Engineer: The target is a bacterial GDSL-type esterase/lipase family protein: MIVLQGINDMIHDPRTKDPALFAAGYREFVARLHAKGIKVIGATITPIKGWSGYDEQLETTRQGINEFVRTSGVFDAVVDFDKAIQDPADPLKIKPEFDAGDHLHPSDAGNAALAAAVDLGTL

The starting nanobody, numbered sequentially along the chain, is: EVQLVESGGGLVQAGGSLRLSCVASGIILGNYFHAWYRQPPGNERDWVATISENYISYADSVKGRFTVSRDNAKNTLYLQMNSLEPEDTATYYCWDVRYDIWGQGTLVTVSS

Structure prediction before any mutation:
């Protein structure tokens, strides 16, 4: 069983700024893991607003992929990392105590919250 | 039998306007993520605009000229295109992320 979160692919691969291409890549990758008998937990991509590399195309990709993770039925289970560490006052941002300071990486408390979200999703 | 059907395309002079429609059947558009794409003749499909519950975004090439909207009573997504340029000539598609479905497309031709 593998937890799949695409945040690194989203921020490093120019083709991931197209949400349709990103979703197609997820479908293909999950299908290949399933063919090998590997179960996949789909995780939403955590908030990124305020990060130095942030732009609207990146945010539209994140919104589209998170909708795909939540609703497509492709994954064996879903964990909502985005909701677990988002700021209720601005859900496009990581909550301050969960932010390592760059608006991208979780703090130690943020990583504990993500781990707790995985544990509850697998019970 | 989930379908998206685009309409409203046609021939228009540069500087003109068109309103495209995407009617959904078999699903409810709701507040879910939808996007408009376009495919210029002989080129790859390009992202144009996104609408979701709390987020709307546009490609740089159309920002300020195009507006995406939705009418849930009619189960219809719209793309209002103003100040059209010849470079906007393309087949326009709507896309639903949940089911990974595309409409058949509607052709927009902008003449100089």
């Amino acid at each position: 069983m593998i937890v799949l979160q695409g945040i690194n692919d989203m921020i490093h691969d120019p083709r991931t700024k197209d949400p349709a291409l990103f979703a197609a890549g997820y479908r293909e990758f999950v299908a290949r893991l399933h063919a090998k008998g590997i179960k996949v937990i789909g995780a939403t991509i955590t908030p990124i607003k305020g990060w130095s590399g942030y732009d609207e195309q990146l945010e539209t990709t994140r919104q589209g992929i998170n909708e795909f993770v939540r609703t497509s039925g492709v994954f064996d289970a879903v964990v909502d990392f985005d909701k677990a560490i988002q700021d209720p006052a601005d859900p496009l941002k990581i909550k301050p105590e969960f932010d390592a300071g760059d608006h991208l990486h979780p703090s130690d408390a943020g990583n504990a919250a993500l781990a707790a979200a995985v544990d509850l999703g697998t019970l | 039998e989930v379908q998206l059907v685009e309409s409203g395309g046609g021939l228009v002079q540069a500087g003109g306007s068109l309103r495209l429609s995407c009617v959904a059947s078999g699903i409810i558009l709701g507040n879910y993520f939808h996007a408009w794409y376009r495919q210029p003749p002989g080129n790859e499909r390009d992202w144009v605009a996104t609408i979701s519950e709390n987020y709307i975004s546009y490609a740089d090439s159309v920002k300020g000229r195009f507006t995406v909207s939705r009418d849930n009573a009619k189960n219809t997504l719209y793309l209002q295109m103003n100040s059209l340029e010849p470079e906007d000539t393309a087949t326009y598609y709507c896309w639903d992320v949940r089911y990974d479905i595309w409409g058949q497309g509607t052709l927009v031709t902008v003449s100089s």

Analyst: All structures and binding effects here are computed predictions rather than experimental measurements.

Engineer: The first round is F33N, in the binder's CDR1. What happens?

Analyst: The predicted effect is strongly negative. Phe33 rests against the target's Pro19, Gln63, Gly64 and Glu67, whereas with Asn33 the complex cannot be placed with confidence. Glycine leaves room on a helix surface for a broad ring, and a small polar amide is probably a poor substitute. The starting design remains the baseline.

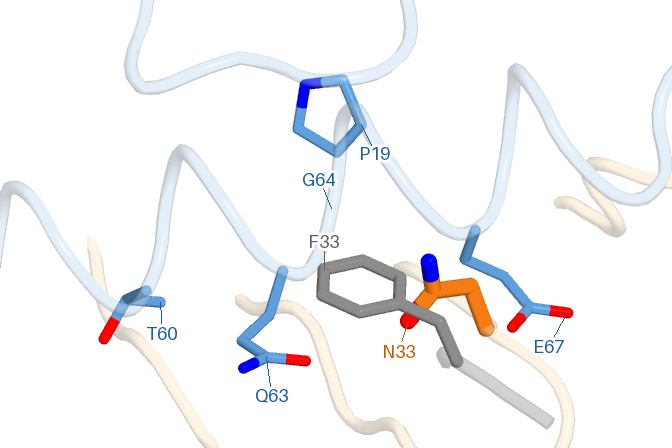
F33N beside target Pro19, Gln63, Gly64 and Glu67, with the old side chain gray, the new one orange and target residues blue. The close-ups each come from a single predicted structure, whose polar contacts are dashed; only those that persist from model to model count as bonds in the text.

Engineer: What about W95F with Y99D, both in CDR3?

Analyst: The pair is predicted to diminish binding and is not kept. Trp95 spans the target's Pro19, Ala20 and Ala23, while Phe95 reaches only Pro19. Tyr99 grazes target Arg27, and Asp99 finds no lasting partner. The binder's Tyr37 also trades its hydrogen bond to the target's Ala20 backbone for packing on Pro19. Reduced cover of this nonpolar patch is a plausible cause, though either edit could contribute.

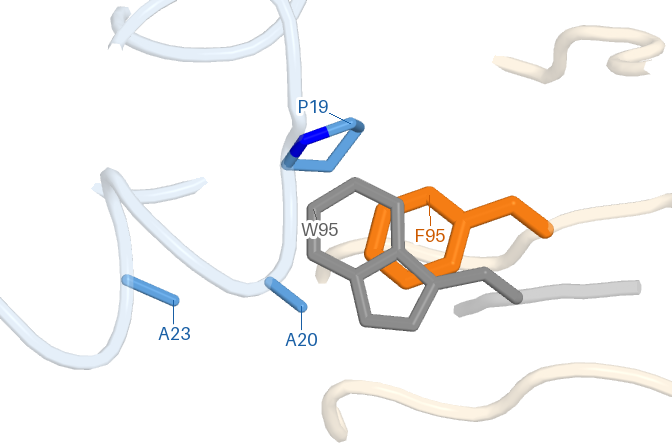
W95F with target Pro19, Ala20 and Ala23.

Engineer: Staying in CDR3, how does R98K fare?

Analyst: It is a poorer predicted binder, so the baseline stands. Arginine and lysine both lie against the target's Thr71 and both are positively charged, so the contacts leave the difference unexplained.

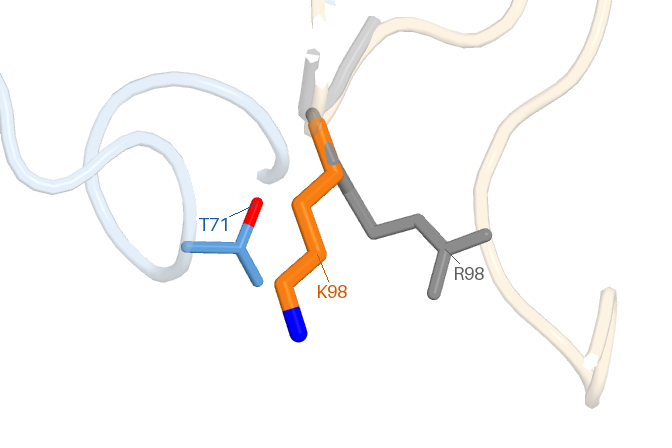
R98K next to target Thr71.

Engineer: And Y55K, in CDR2?

Analyst: That design is predicted to bind more weakly and is set aside. Tyr55 hydrogen-bonds to the backbone of the target's Glu56 and lies across Glu59, Thr60 and Gln63. Lys55 replaces all of this with a salt bridge to Glu56. An exposed charge pair apparently cannot make up for a ring covering the helix.

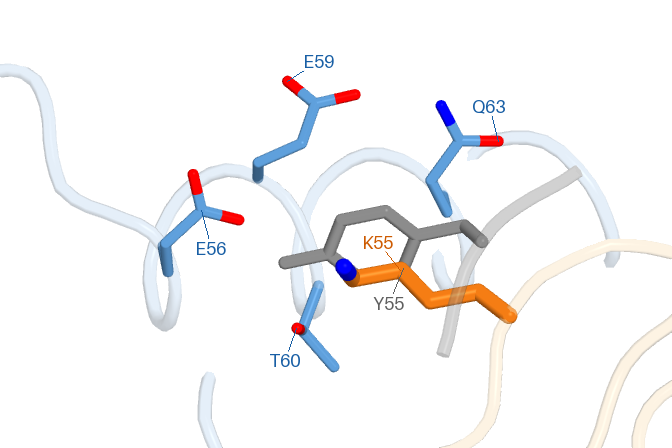
Y55K with target Glu56, Glu59, Thr60 and Gln63.

Engineer: What do Y55F and S57G do together in that loop?

Analyst: They are predicted to boost binding, and both enter the baseline. Phe55 gives up the hydrogen bond but keeps the ring's packing, extending it to the target's Glu56 and Leu92. Ser57 skims target Glu56 and Thr60, and Gly57 only Glu56. Nearby, the binder's Ser52 and Asn54 gain hydrogen bonds to target Gln63, and its Tyr58 backbone gains one to Glu56, although its Tyr37 loses the bond to Ala20. The loop may settle better against the helix, but neither edit can be credited alone.

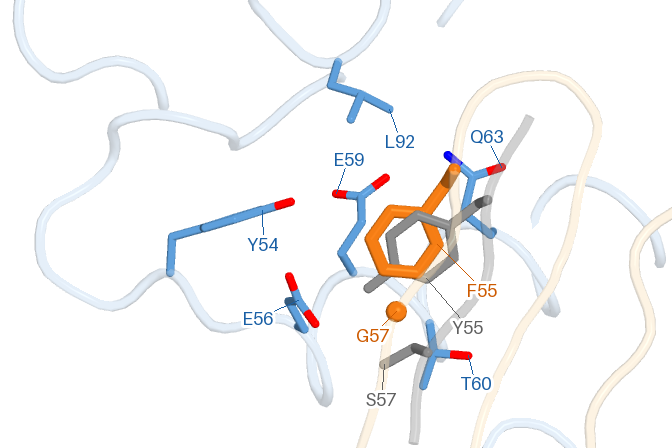
Y55F and S57G with target Glu56, Glu59, Thr60, Gln63 and Leu92.

Engineer: Next come I56W and G57F, also in CDR2.

Analyst: This is expected to be a much weaker binder, and neither edit is retained. Ile56 and Gly57 only brush the target's Glu56. Trp56 makes no stable contact, while Phe57 presses on target Glu56 and Glu59. The binder's Ser52 and Asn54 lose their bonds to target Gln63, and Phe55 comes off Glu56. The added bulk likely disturbs the loop's fit.

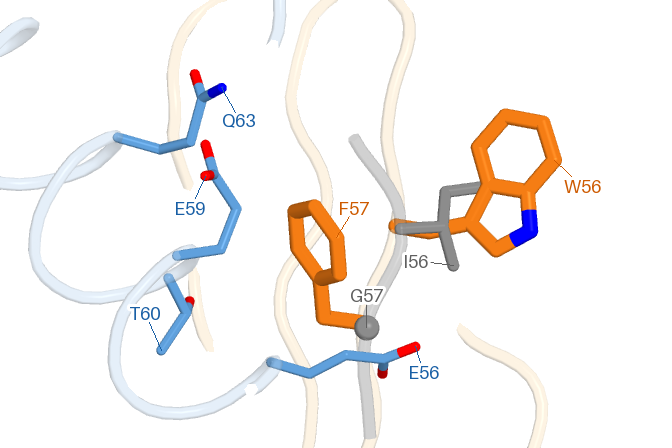
I56W and G57F with target Glu56, Glu59, Thr60 and Gln63.

Engineer: What if the binder takes N54H and F55Y?

Analyst: Predicted binding is essentially unchanged, and so the baseline stays. His54 exchanges asparagine's hydrogen bond to the target's Gln63 for packing on Pro91, in a target loop. Tyr55 regains the bond to the target's Glu56 backbone and still covers Glu59, Thr60, Gln63 and Leu92. Unless the edits offset each other, the ring seems to matter more than its hydroxyl.

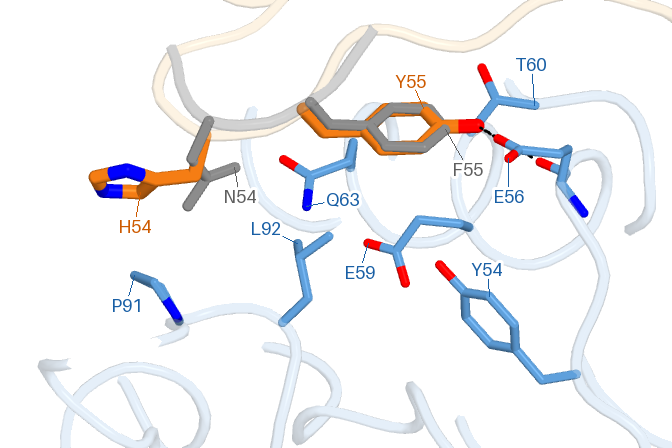
N54H and F55Y with target Glu56, Glu59, Thr60, Gln63, Pro91 and Leu92.

Engineer: Back in CDR3, what comes of V97A with D100T?

Analyst: The result is a better predicted binder and becomes the baseline. Val97 touches the target's Glu67 and Phe68, and Ala97 only Glu67. Asp100, which forms a salt bridge with target Arg27 in the starting design, hardly reaches it by this stage, and Thr100 packs against Phe68 instead. The binder's Phe33 also picks up target Thr60, and its Trp102 picks up Pro19. Alanine may make room while threonine's methyl group suits the aromatic neighbor, but their shares cannot be separated.

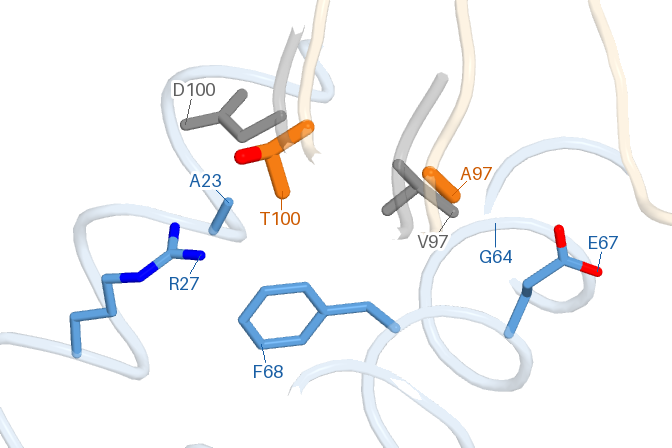
V97A and D100T with target Ala23, Arg27, Gly64, Glu67 and Phe68.

Engineer: How about Y99N in the same loop?

Analyst: The predicted effect is neutral, and Tyr99 stays. Neither side chain holds a contact with the target, which probably explains why the swap matters so little.

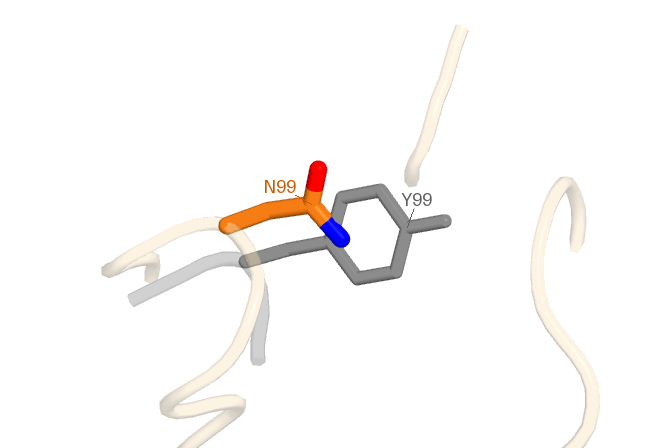
Y99N, with no target residue near enough to be drawn.

Engineer: What does Y32R do in CDR1?

Analyst: The design is predicted to bind more tightly, and Arg32 joins the baseline. Tyr32 simply leans on the target's Glu67. Arginine preserves that packing and adds a salt bridge, although the binder's Arg98 loses its own contact with Glu67. The gain likely comes from pairing the charge without giving up the packing.

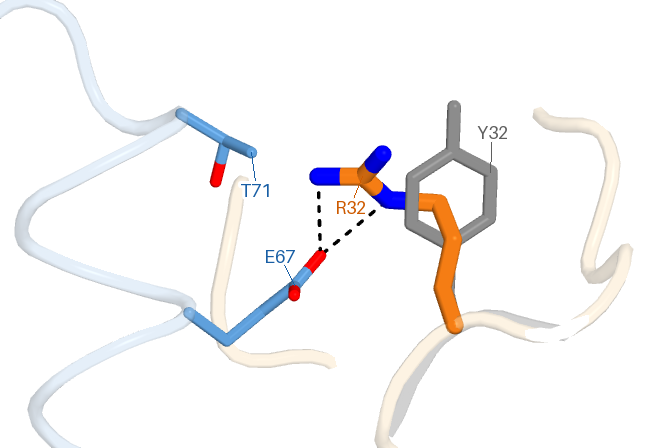
Y32R with target Glu67 and Thr71.

Engineer: Now A97V and T100W, in CDR3?

Analyst: They are predicted to diminish binding sharply and are dropped. Val97 adds the target's Phe68 to the Glu67 contact of Ala97. In this baseline, Thr100 sits against target Ala23 and Phe68 and hydrogen-bonds to Arg27. Trp100 spreads over Ala20, Ala23, Ala24 and Phe68 but lacks that bond. The binder's Arg98 returns to target Glu67, while its Trp102 leaves Pro19. Despite the wider contact, crowding or the missing polar partner for Arg27 may be costly.

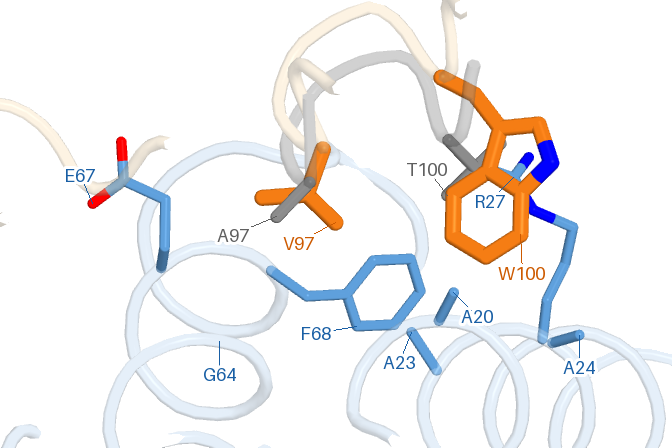
A97V and T100W with target Ala20, Ala23, Ala24, Arg27, Glu67 and Phe68.

Engineer: What about F33I in CDR1 combined with R98K in CDR3?

Analyst: The predicted effect is negative, leaving the baseline as it is. Ile33 keeps phenylalanine's contacts with the target's Gln63, Gly64 and Glu67 and adds Thr60, while Lys98 stays on Thr71. The binder's Ala97 gains target Gly64, but Phe55 loses Thr60 and Thr100 loses its bond to Arg27. Since R98K is unfavorable alone on the starting design, isoleucine's own effect is unclear.

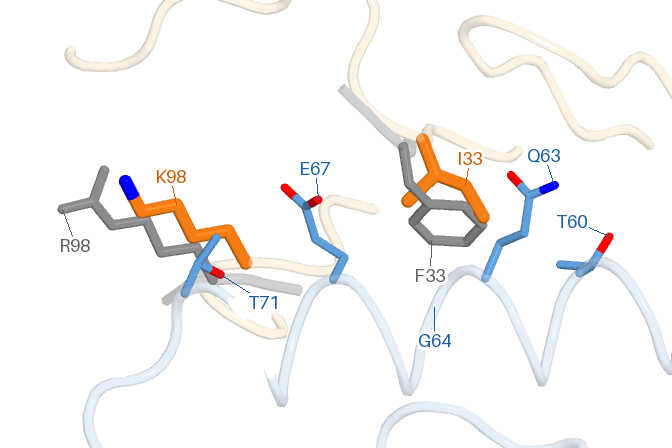
F33I and R98K with target Thr60, Gln63, Gly64, Glu67 and Thr71.

Engineer: And R98N by itself?

Analyst: It is expected to be a weaker binder, so Arg98 is retained. Asn98 keeps the packing on the target's Thr71 and even adds a hydrogen bond to it, so the contacts do not account for the decline. With lysine also unfavorable, arginine's reach or its flat guanidinium group may be what counts.

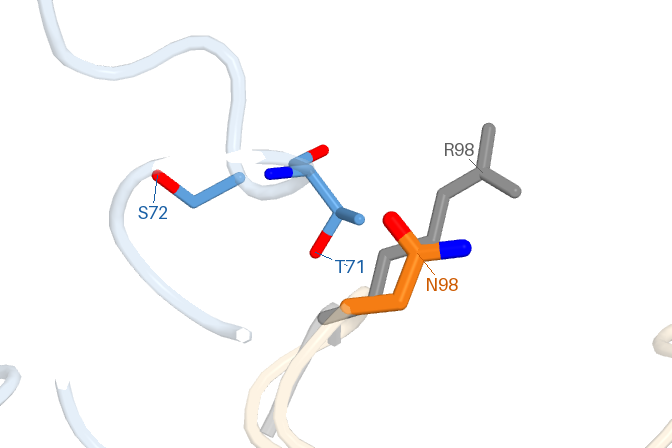
R98N with target Thr71 and Ser72.

Engineer: In CDR2, what is the effect of N54D?

Analyst: It is predicted to bind about as well as the baseline and is not adopted. Asn54 hydrogen-bonds to the target's Gln63, whereas Asp54 rests on Pro91. Either that bond is worth little or the new contact compensates.

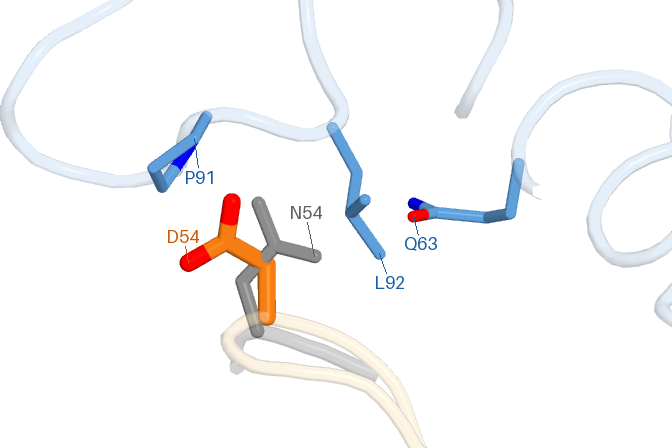
N54D with target Gln63, Pro91 and Leu92.

Engineer: How do R32Y in CDR1 and A97K in CDR3 fare together?

Analyst: They make a far poorer predicted binder, and the baseline holds. Tyr32 still touches the target's Glu67 but forfeits the salt bridge. Lys97 keeps alanine's contact with Glu67, adds Phe68 and hydrogen-bonds to the target's Pro19 backbone. The binder's Phe33 backbone gains a bond to Glu67, but its Tyr37 and Arg98 come off target Pro19 and Thr71, and its Trp47 loses a bond to Thr60. Undoing Y32R probably explains part of the loss, and a long, charged residue at position 97 may also unsettle the interface.

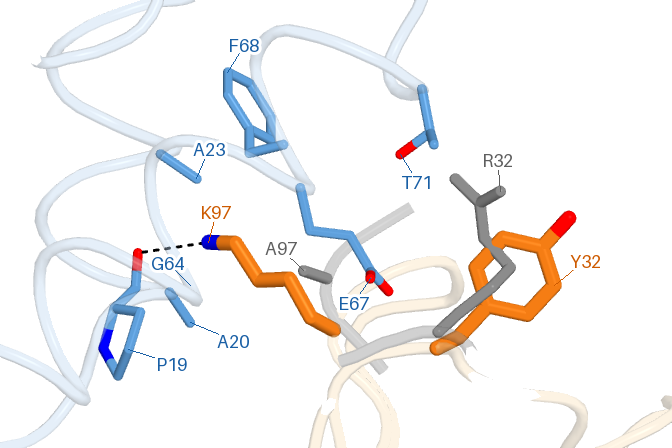
R32Y and A97K with target Pro19, Gly64, Glu67, Phe68 and Thr71.

Engineer: What happens with N54L in CDR2?

Analyst: There is no appreciable change in predicted binding, and Asn54 remains. Leu54 lies on the target's Pro91 instead of bonding to Gln63. The binder's Ser52 also loses its bond to Gln63, and Phe55 leaves target Leu92. Position 54 appears tolerant, and those bonds to Gln63 seem replaceable.

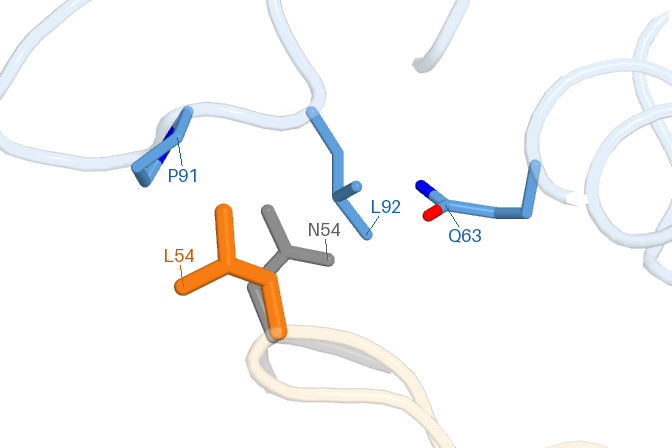
N54L with target Gln63, Pro91 and Leu92.

Engineer: Which design is best overall?

Analyst: The one carrying Y32R, Y55F, S57G, V97A and D100T. It is expected to be a much stronger binder than the starting design, and its interface is modelled with confidence. Its sequence is: EVQLVESGGGLVQAGGSLRLSCVASGIILGNRFHAWYRQPPGNERDWVATISENFIGYADSVKGRFTVSRDNAKNTLYLQMNSLEPEDTATYYCWDARYTIWGQGTLVTVSS

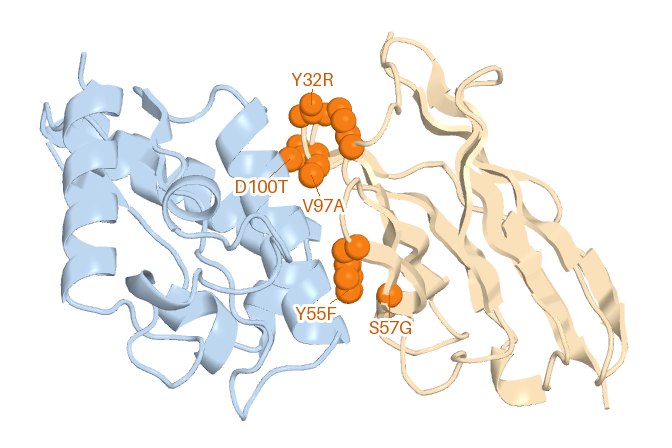
The final complex, with the target pale blue, the binder pale orange and side chains that differ from the start as orange spheres.

Engineer: So what does this target want from a binder?

Analyst: The predictions favor rings laid over its helical surface, supported by well-placed polar groups. On the binder, that means Phe33 over target Gly64, phenylalanine or tyrosine at 55 across Glu59, Thr60 and Gln63, and probably Trp95 over Pro19 and Ala20. They favor Arg32 paired with target Glu67, and Arg98 beside Thr71. Small residues are favored at binder positions 57, 97 and 100, with Thr100 meeting target Phe68 and Arg27, though that evidence comes from paired edits.

The binder's framework also takes part, with Trp47 on target Thr60, Lys63 paired with Glu56, and Tyr37 and Trp102 on Pro19, but no round edits these. Binder positions 54 and 99 look more forgiving. The predictions argue against asparagine at 33, lysine at 55, replacing Arg98 with lysine or asparagine, and adding bulk around 56 and 57 or 97 and 100, even when the larger side chains touch more of the target.